The surface covered by this nanobody lay on biotin--[biotin carboxyl-carrier protein] ligase from Chloroflexota and comprised a stretch of β-strand, two helical patches and several loops bearing charged side chains.

Target sequence: MNQSTLKKQLAKLNPGGLRYFDSVGSTNDEALAWATEGAKDFSLVVADEQTHGRGRLDRKWFTPKGSAIAMSLILRPSAPMRPHLSRTVGLAALSISDACLTLGLSPKIKWPNDILLGGKKVAGILVETVWSGGEADSLVIGMGINASRESLPPVESLRFPATSLEDELGNSPKREEFIFLTLEALAKWRNQIDGDGFIEAWREKLAFRGEVVQIRAGDDEPISGIIDGLDSDGSLRVRDEHDKIVSVRFGDVSLRPSA

Starting nanobody (VHH): EVQLLESGGGLVQPGGSLRLSCAASGFTFDDKLMSWVRQAPGKGPEWVSGINGHINITYYADSVKGRFTISRDNSKNTLYLQMNSLRAEDTAVYYCARHSIGFIINILDYEYRGQGTLVTVSS

Modelled complex:
Amino acid sequence: MNQSTLKKQLAKLNPGGLRYFDSVGSTNDEALAWATEGAKDFSLVVADEQTHGRGRLDRKWFTPKGSAIAMSLILRPSAPMRPHLSRTVGLAALSISDACLTLGLSPKIKWPNDILLGGKKVAGILVETVWSGGEADSLVIGMGINASRESLPPVESLRFPATSLEDELGNSPKREEFIFLTLEALAKWRNQIDGDGFIEAWREKLAFRGEVVQIRAGDDEPISGIIDGLDSDGSLRVRDEHDKIVSVRFGDVSLRPSA
Amino acid sequence: EVQLLESGGGLVQPGGSLRLSCAASGFTFDDKLMSWVRQAPGKGPEWVSGINGHINITYYADSVKGRFTISRDNSKNTLYLQMNSLRAEDTAVYYCARHSIGFIINILDYEYRGQGTLVTVSS
């Protein structure tokens, strides 16, 4: 994978720009800087290796050379998208899920930002925002996907079971092709982000829906409950032990099935 | 326990300067988007300035652009706001705020804020 092969593969999506790195600190940090420099809508940063790959809540994203997809997409919100920016994680999640479905896999979304295959994490999402005058100027959508087995961190370092596209398919997919499938799906879902069909598609793919789990929102005590679905803003609906719906908007949500 | 402790407020004449500080503890400071939010008497909260934790990208409300400078020192877990050319309309309680990574869609939708420090700009 290199600048030339990616440019060829992505040509019909007409991206606003493309920056490929053999090695970079974080594709999200590079994309944030580029967005501030005036990057066009739908500009993409891709790296073969990240030395300081980031996840939510001080977590790190493992990105060894040649084995992972590390990419960050820059979007400049359109007028219809602006009331629905809270759905942006779902935009990425549905797009990675559609790419998986095209390959014959059966993805689920572990709220808020993880894609599962066979109950194991294959991808993670990190959305960051660039502001101008207190309004979102652009969004940076970071996506890390475990393409081959070598992309998996050591088992002892995992917070949740992990898998790769290779493990689930039985062969290594072409990384450029998976990037294309993801971005093609994202371009289509973006046009639907303001609709009820978008949130329903996301809700239908939720992992652990109807199961008893524990949820930690921020530094508060964990809530034991059943995942009921999503609110229209992408918040997680949880039915607690007292049969009340609690809406979880942000923070560290640790979903674990009860044994 | 997350703690944010603002300091450096006070009484200052129009055209004067103040430097606010926010000491942060109980979390990894380096990767958080941090901001200053102010609330004037009888008004709702107003976002003032923000700074990205990784590459020091800075953001400003139009009302303060060119007069205020946000900065951070990750080695000291401290956020700063240098306020120059102060005006009467800058009178407010100033709060240091921490935002969640990956869910910051509304700049006023922060996870934590401090107790604030009062800035009074008066003759």
């Amino acid at each position: 994978m290199n600048q030339s092969t990616l440019k060829k593969q992505l040509a019909k999506l007409n991206p606003g720009g493309l920056r490929y790195f053999d090695s970079v600190g974080s594709t999200n940090d590079e994309a944030l800087a580029w967005a501030t420099e005036g990057a066009k809508d739908f500009s993409l940063v891709v790296a073969d290796e990240q030395t300081h790959g980031r996840g939510r809540l001080d977590r790190k994203w493992f990105t060894p050379k040649g084995s992972a997809i590390a990419m960050s997409l820059i979007l400049r919100p359109s007028a219809p998208m602006r009331p629905h920016l809270s759905r942006t994680v779902g935009l990425a999640a549905l797009s990675i899920s559609d790419a998986c479905l095209t390959l014959g896999l059966s993805p689920k979304i572990k709220w808020p930002n993880d894609i599962l295959l066979g109950g194991k994490k294959v991808a993670g999402i990190l959305v960051e925002t660039v502001w101008s005058g207190g309004e979102a100027d652009s969004l940076v959508i970071g996506m890390g996907i475990n393409a081959s087995r070598e992309s998996l961190p050591p088992v002892e370092s995992l917070r949740f079971p992990a898998t790769s596209l290779e493990d689930e398919l039985g062969n290594s997919p072409k990384r450029e092709e998976f990037i294309f499938l993801t971005l093609e799906a994202l371009a289509k879902w973006r046009n639907q982000i303001d609709g009820d069909g978008f949130i329903e598609a996301w809700r239908e793919k939720l992992a652990f829906r109807g199961e008893v789990v524990q949820i930690r929102a921020g530094d508060d005590e964990p809530i034991s409950g059943i995942i009921d679905g999503l609110d229209s803003d992408g918040s997680l609906r949880v039915r607690d032990e007292h049969d009340k719906i609690v809406s979880v908007r942000f923070g560290d949500v640790s979903l674990r099935p009860s044994a | 326990e997350v703690q944010l402790l603002e300091s450096g407020g006070g009484l200052v004449q129009p055209g004067g300067s103040l430097r606010l500080s926010c000491a942060a503890s109980g979390f990894t400071f380096d990767d958080k988007l941090m901001s200053w939010v102010r609330q004037a008497p009888g008004k709702g909260p107003e976002w003032v300035s923000g700074i990205n934790g990784h590459i020091n990208i800075t953001y400003y409300a139009d009302s303060v652009k060119g007069r205020f400078t946000i900065s951070r020192d990750n080695s000291k877990n401290t956020l700063y706001l240098q306020m120059n050319s102060l005006r009467a309309e800058d009178t407010a309680v100033y709060y240091c705020a921490r935002h969640s990574i990956g869910f910051i869609i509304n700049i006023l939708d922060y996870e934590y804020r401090g107790q604030g420090t009062l800035v009074t700009v008066s003759s």

All structures and outcomes were computed rather than measured, with the effect of each substitution inferred from a predicted interface. Numbering runs sequentially along each chain, not by an antibody scheme, and residues belong to the binder unless assigned to the target.

In the starting design, CDR1 met the loop around target Asp58, CDR2 covered the helix around target Leu32, and CDR3 ran along target Val127 to Trp131. Each variant was made from, and compared with, the best design so far.

## Position 52

Tyrosine in place of Asn52 made predicted binding no different. In CDR2, the asparagine had only grazed target Leu32 and Glu128, whereas tyrosine rested against that leucine and hydrogen-bonded to the backbone of target Thr129. His54 lost its hydrogen bond to target Arg54, possibly offsetting these gains. The starting design was retained.

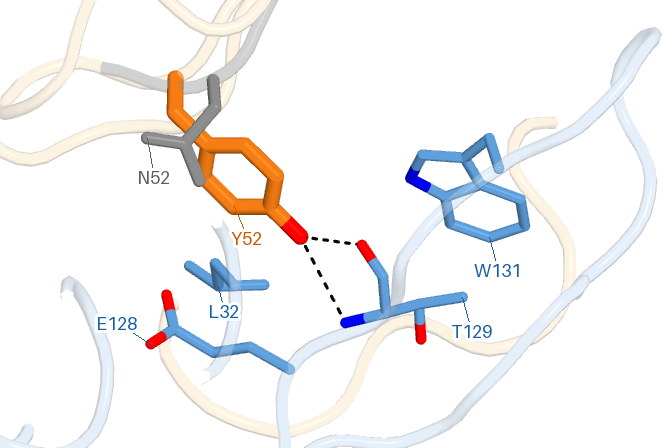
Tyrosine (orange) in place of Asn52 (gray), with target Leu32, Glu128, Thr129 and Trp131 (blue). Here and below, any dashes link polar atoms that lie close in one sampled model; the text goes by what most predictions agree on, which may be fewer bonds.

## Position 107

Proline in place of Ile107 rendered the binder more potent at binding the target in the prediction. Both side chains lay against target Trp131 and Gly134, and His54 lost contacts with target Asp29 and Arg54, so the contacts did not explain the gain. Proline's compact ring may have suited the local shape of CDR3. It was carried forward.

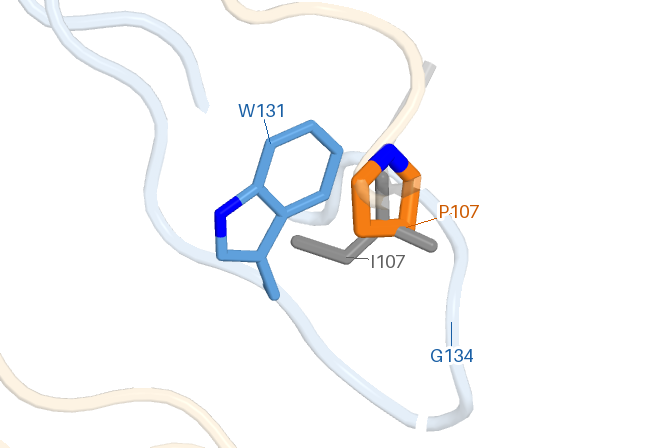
Proline in place of Ile107, with target Trp131 and Gly134.

## Positions 57 and 107

The variant with lysine in place of Ile57 and asparagine in place of Pro107 showed greatly reduced predicted binding. Ile57 in CDR2 had contacted target Leu32, Ala33 and Thr36, and Pro107 had met target Trp131 and Gly134, but the variant could not be reliably placed. Polar groups may have been costly at these largely nonpolar contacts, although neither substitution could be blamed alone. Both were dropped.

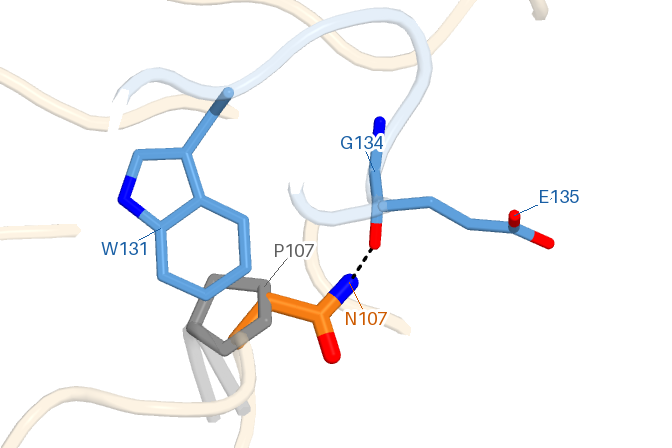
Asparagine in place of Pro107, with target Trp131, Gly134 and Glu135.

## Position 55

Tryptophan in place of Ile55 made computed binding much weaker. This CDR2 isoleucine had sat against target Asp29 and Leu32, and with tryptophan no dependable binding arrangement emerged. The indole was probably too large to fit against the helix, and isoleucine was kept.

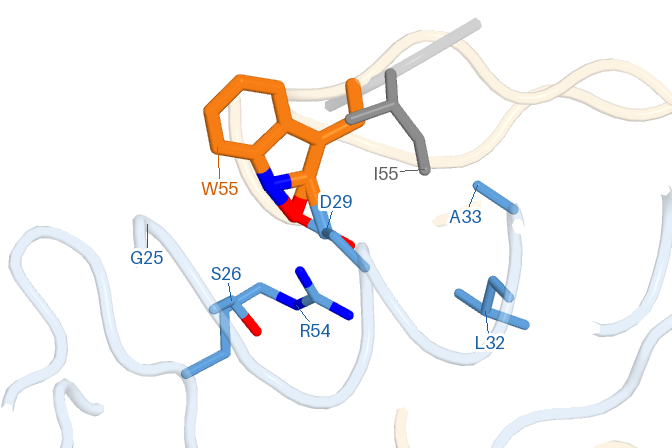
Tryptophan in place of Ile55, near target Asp29, Leu32, Ala33 and Arg54.

## Position 103

Aspartate in place of Phe103 left the binder's predicted potency about the same. The CDR3 phenyl ring had contacted target Val89 and Pro112; aspartate instead formed a salt bridge with target Arg56 and a main-chain hydrogen bond with target Val127. Elsewhere, CDR2 gained contacts with target Asp29 and Ala33, while Glu111 left target Phe250. Polar interactions apparently compensated for nonpolar ones. The substitution was not adopted.

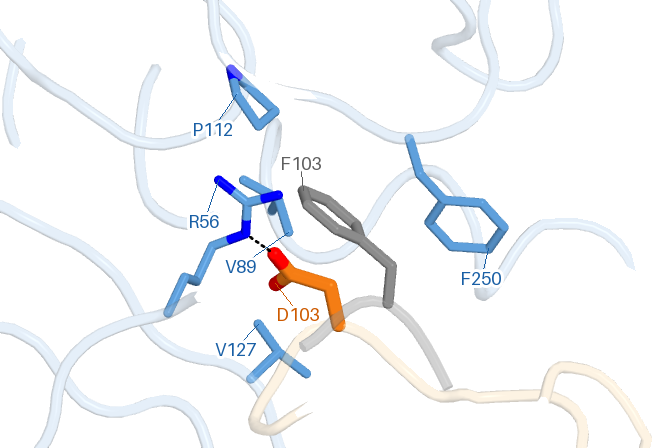
Aspartate in place of Phe103, near target Arg56, Val89, Pro112 and Val127.

## Positions 107 and 112

The variant with serine in place of Pro107 and arginine in place of Tyr112 showed essentially unchanged modelled binding. Serine preserved the contacts with target Trp131 and Gly134 and hydrogen-bonded to the glycine's backbone. Further along CDR3, arginine exchanged a marginal contact with target Asp219 for one with target Asp220. A small residue thus seemed acceptable at 107, though opposing effects could have cancelled. Neither substitution was kept.

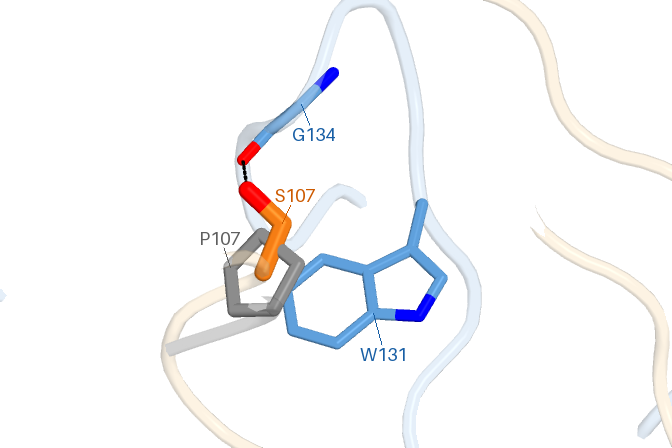
Serine in place of Pro107, with target Trp131 and Gly134.

## Position 103 revisited

Valine in place of Phe103 made no appreciable difference to predicted binding. The smaller side chain leaned on target Val127 instead of target Val89 and Pro112. Together with the aspartate variant, this suggested that the position did not require an aromatic ring. Phenylalanine remained.

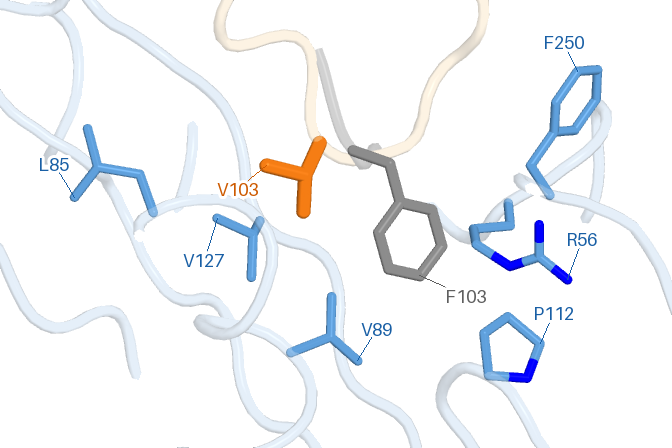
Valine in place of Phe103, near target Val89, Pro112 and Val127.

## Position 106

Threonine in place of Asn106 rendered the binder neither more nor less potent in the prediction. Both polar residues merely brushed target Trp131, so this CDR3 side chain probably contributed little. The best design so far kept asparagine.

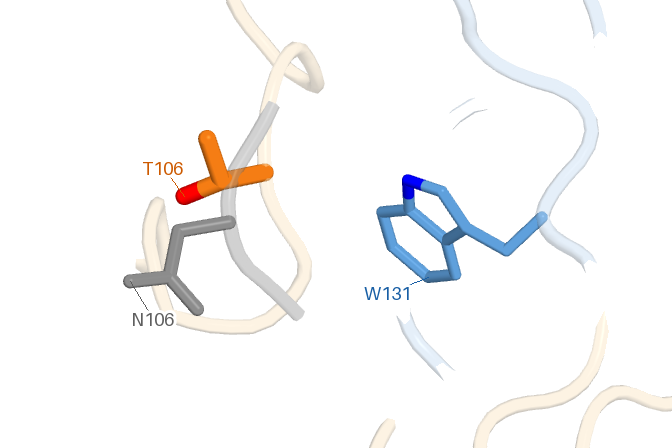
Threonine in place of Asn106, with target Trp131.

## Position 59

The variant with valine in place of Tyr59 showed sharply reduced computed binding. The CDR2 tyrosine had lain across target Val130 and Trp131, and without it the binder's placement became uncertain. A short, branched side chain presumably could not match the ring's reach and broad face. Tyrosine was retained.

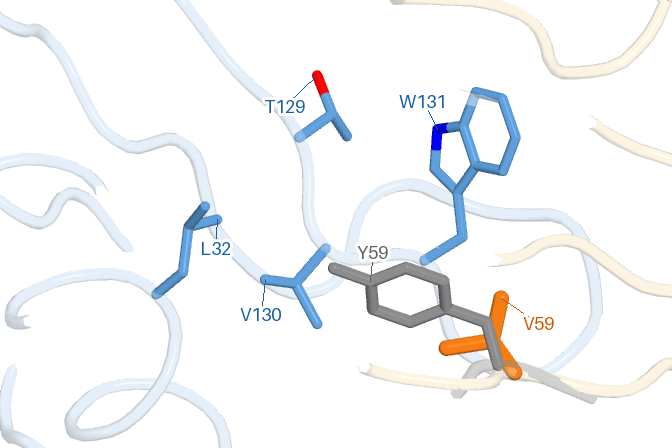
Valine in place of Tyr59, with target Leu32, Thr129, Val130 and Trp131.

## Position 107 revisited

Leucine in place of Pro107 made predicted binding weaker. It touched the same target residues, Trp131 and Gly134, so the contacts offered no explanation. Because leucine and isoleucine both fell below proline while the serine-containing variant held level, compactness may have mattered more than hydrophobicity. Proline stayed.

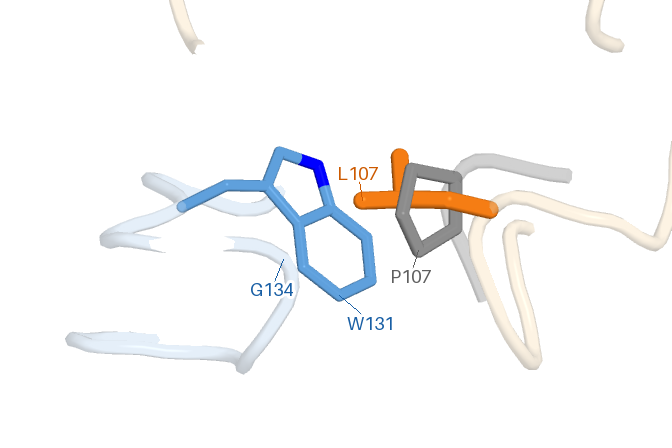
Leucine in place of Pro107, with target Trp131 and Gly134.

## Position 105

Threonine in place of Ile105 was predicted to render the binder less potent at binding the target. Either residue at this CDR3 position contacted target Leu85, and the variant added a contact between Ser100 and target Phe250. The decline may have reflected a smaller, more polar side chain facing the leucine. Threonine was not carried forward.

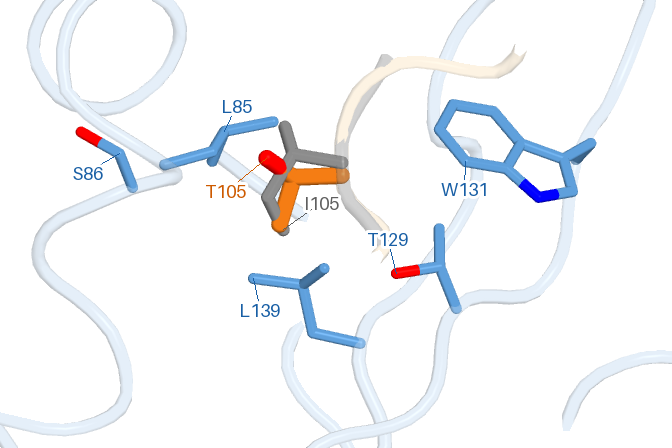
Threonine in place of Ile105, near target Leu85, Ser86 and Trp131.

## Position 57

The variant with phenylalanine in place of Ile57 showed far poorer modelled binding. The ring still reached target Ala33 and Thr36 but lost isoleucine's contact with target Leu32. Since both residues are hydrophobic, shape was the likelier cause, with the branched chain fitting the helix better. Isoleucine was retained.

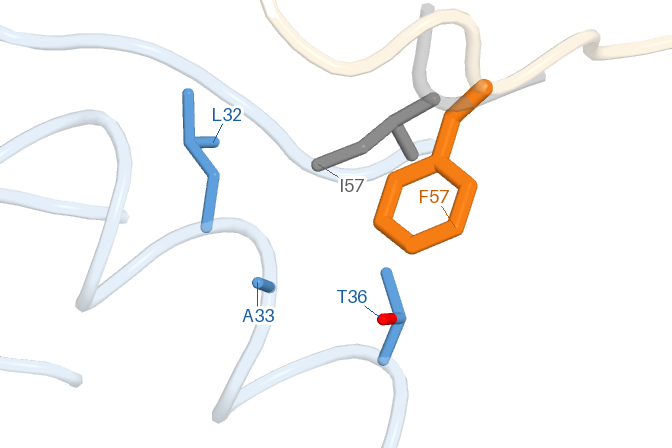
Phenylalanine in place of Ile57, with target Leu32, Ala33 and Thr36.

## Position 104

Tyrosine in place of Ile104 made predicted binding stronger. Isoleucine had contacted target Trp131 and formed a backbone hydrogen bond to target Thr129, whereas tyrosine settled among target Leu85, Ser86, Thr129 and Leu139. A large ring with a polar tip plausibly suited this mixture of leucines and hydroxyl-bearing residues.

Neighboring CDR3 contacts also shifted. Ile105 left target Leu85 and took over the bond to target Thr129, His99 met target Trp131, Ser100 met target Phe250, and Ile101 lost target Leu126. This variant became the best design so far.

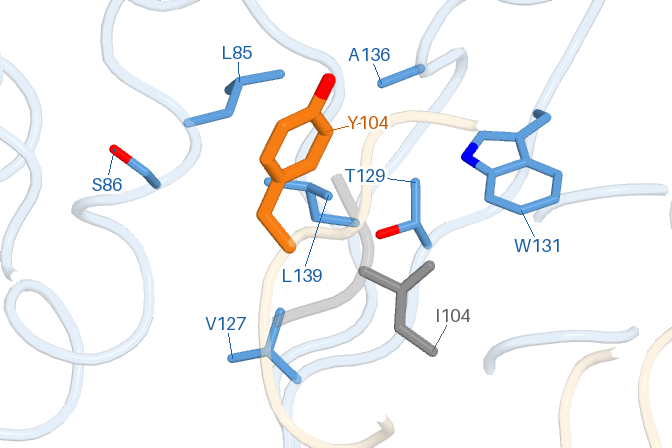
Tyrosine in place of Ile104, near target Leu85, Ser86, Thr129, Trp131 and Leu139.

## Position 102

Asparagine in place of Gly102 rendered the binder far less potent in the prediction. This CDR3 glycine had hydrogen-bonded, backbone to backbone, with target Val127; asparagine made only glancing contacts nearby. Phe103 also lost its main-chain bond to that valine, and Tyr104 parted from target Leu85 and Ser86, although a few contacts formed elsewhere. A side chain here probably prevented close backbone pairing, and glycine was kept.

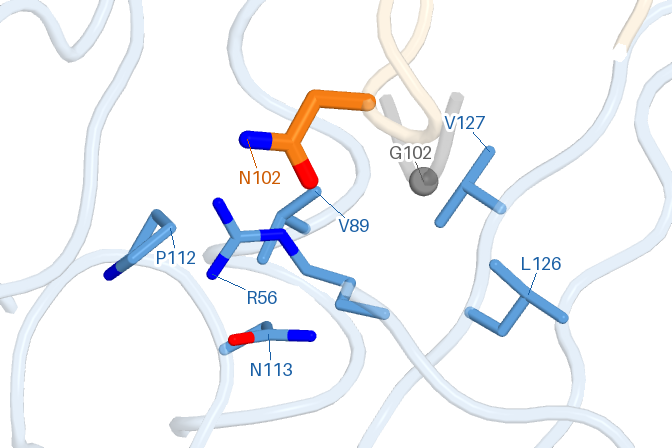
Asparagine in place of Gly102, near target Arg56, Val89, Asn113 and Val127.

## Positions 32 and 100

The variant with tyrosine in place of Lys32 and asparagine in place of Ser100 showed improved predicted binding. In CDR1, lysine's salt bridge with target Asp58 gave way to faint contacts with target Leu57 and Asp58, while Asp31 gained a salt bridge with target Lys60. In CDR3, asparagine contacted target Phe250 as serine had. These exchanges did not clearly explain the gain, and neither substitution was examined alone. Both were carried forward.

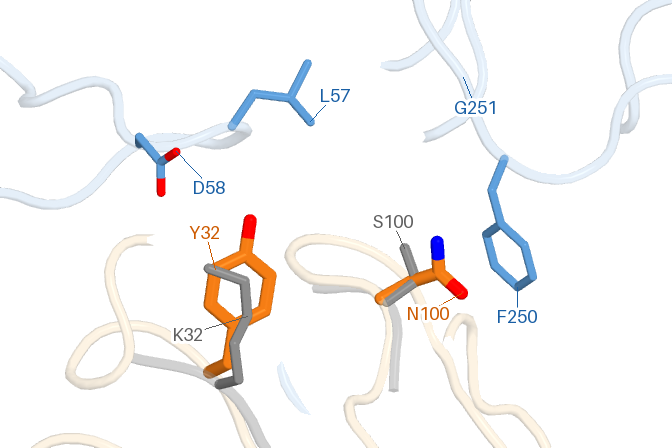
Tyrosine in place of Lys32 and asparagine in place of Ser100, with target Leu57, Asp58, Phe250 and Gly251.

## Overall best design and target preferences

The overall best design carried Tyr32, Asn100, Tyr104 and Pro107. Its interface was modelled with confidence, and its predicted binding was far better than that of the start.

Final sequence: EVQLLESGGGLVQPGGSLRLSCAASGFTFDDYLMSWVRQAPGKGPEWVSGINGHINITYYADSVKGRFTISRDNSKNTLYLQMNSLRAEDTAVYYCARHNIGFYINPLDYEYRGQGTLVTVSS

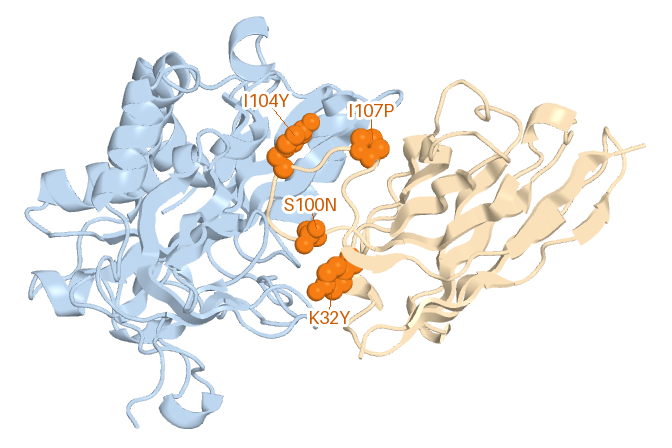
The final complex, with the target pale blue, the binder pale orange and side chains that differ from the start as orange spheres.

The predictions favored a CDR3 that paired its backbone with target Val127, with glycine at 102 and tyrosine at 104 reaching toward target Leu85 and Leu139. They also preferred nonpolar isoleucine at 105 and a compact residue such as proline at 107. In CDR2, they favored branched aliphatic residues at 55 and 57 against the target helix and an aromatic ring at 59 beside target Trp131. Tyr32 and Asn100 were supported only as a pair, while positions 52, 103 and 106 tolerated the alternatives tried. Predicted binding argued against bulky aromatics at 55 or 57, a short side chain at 59, asparagine at 102, a polar residue at 105, and leucine or isoleucine at 107.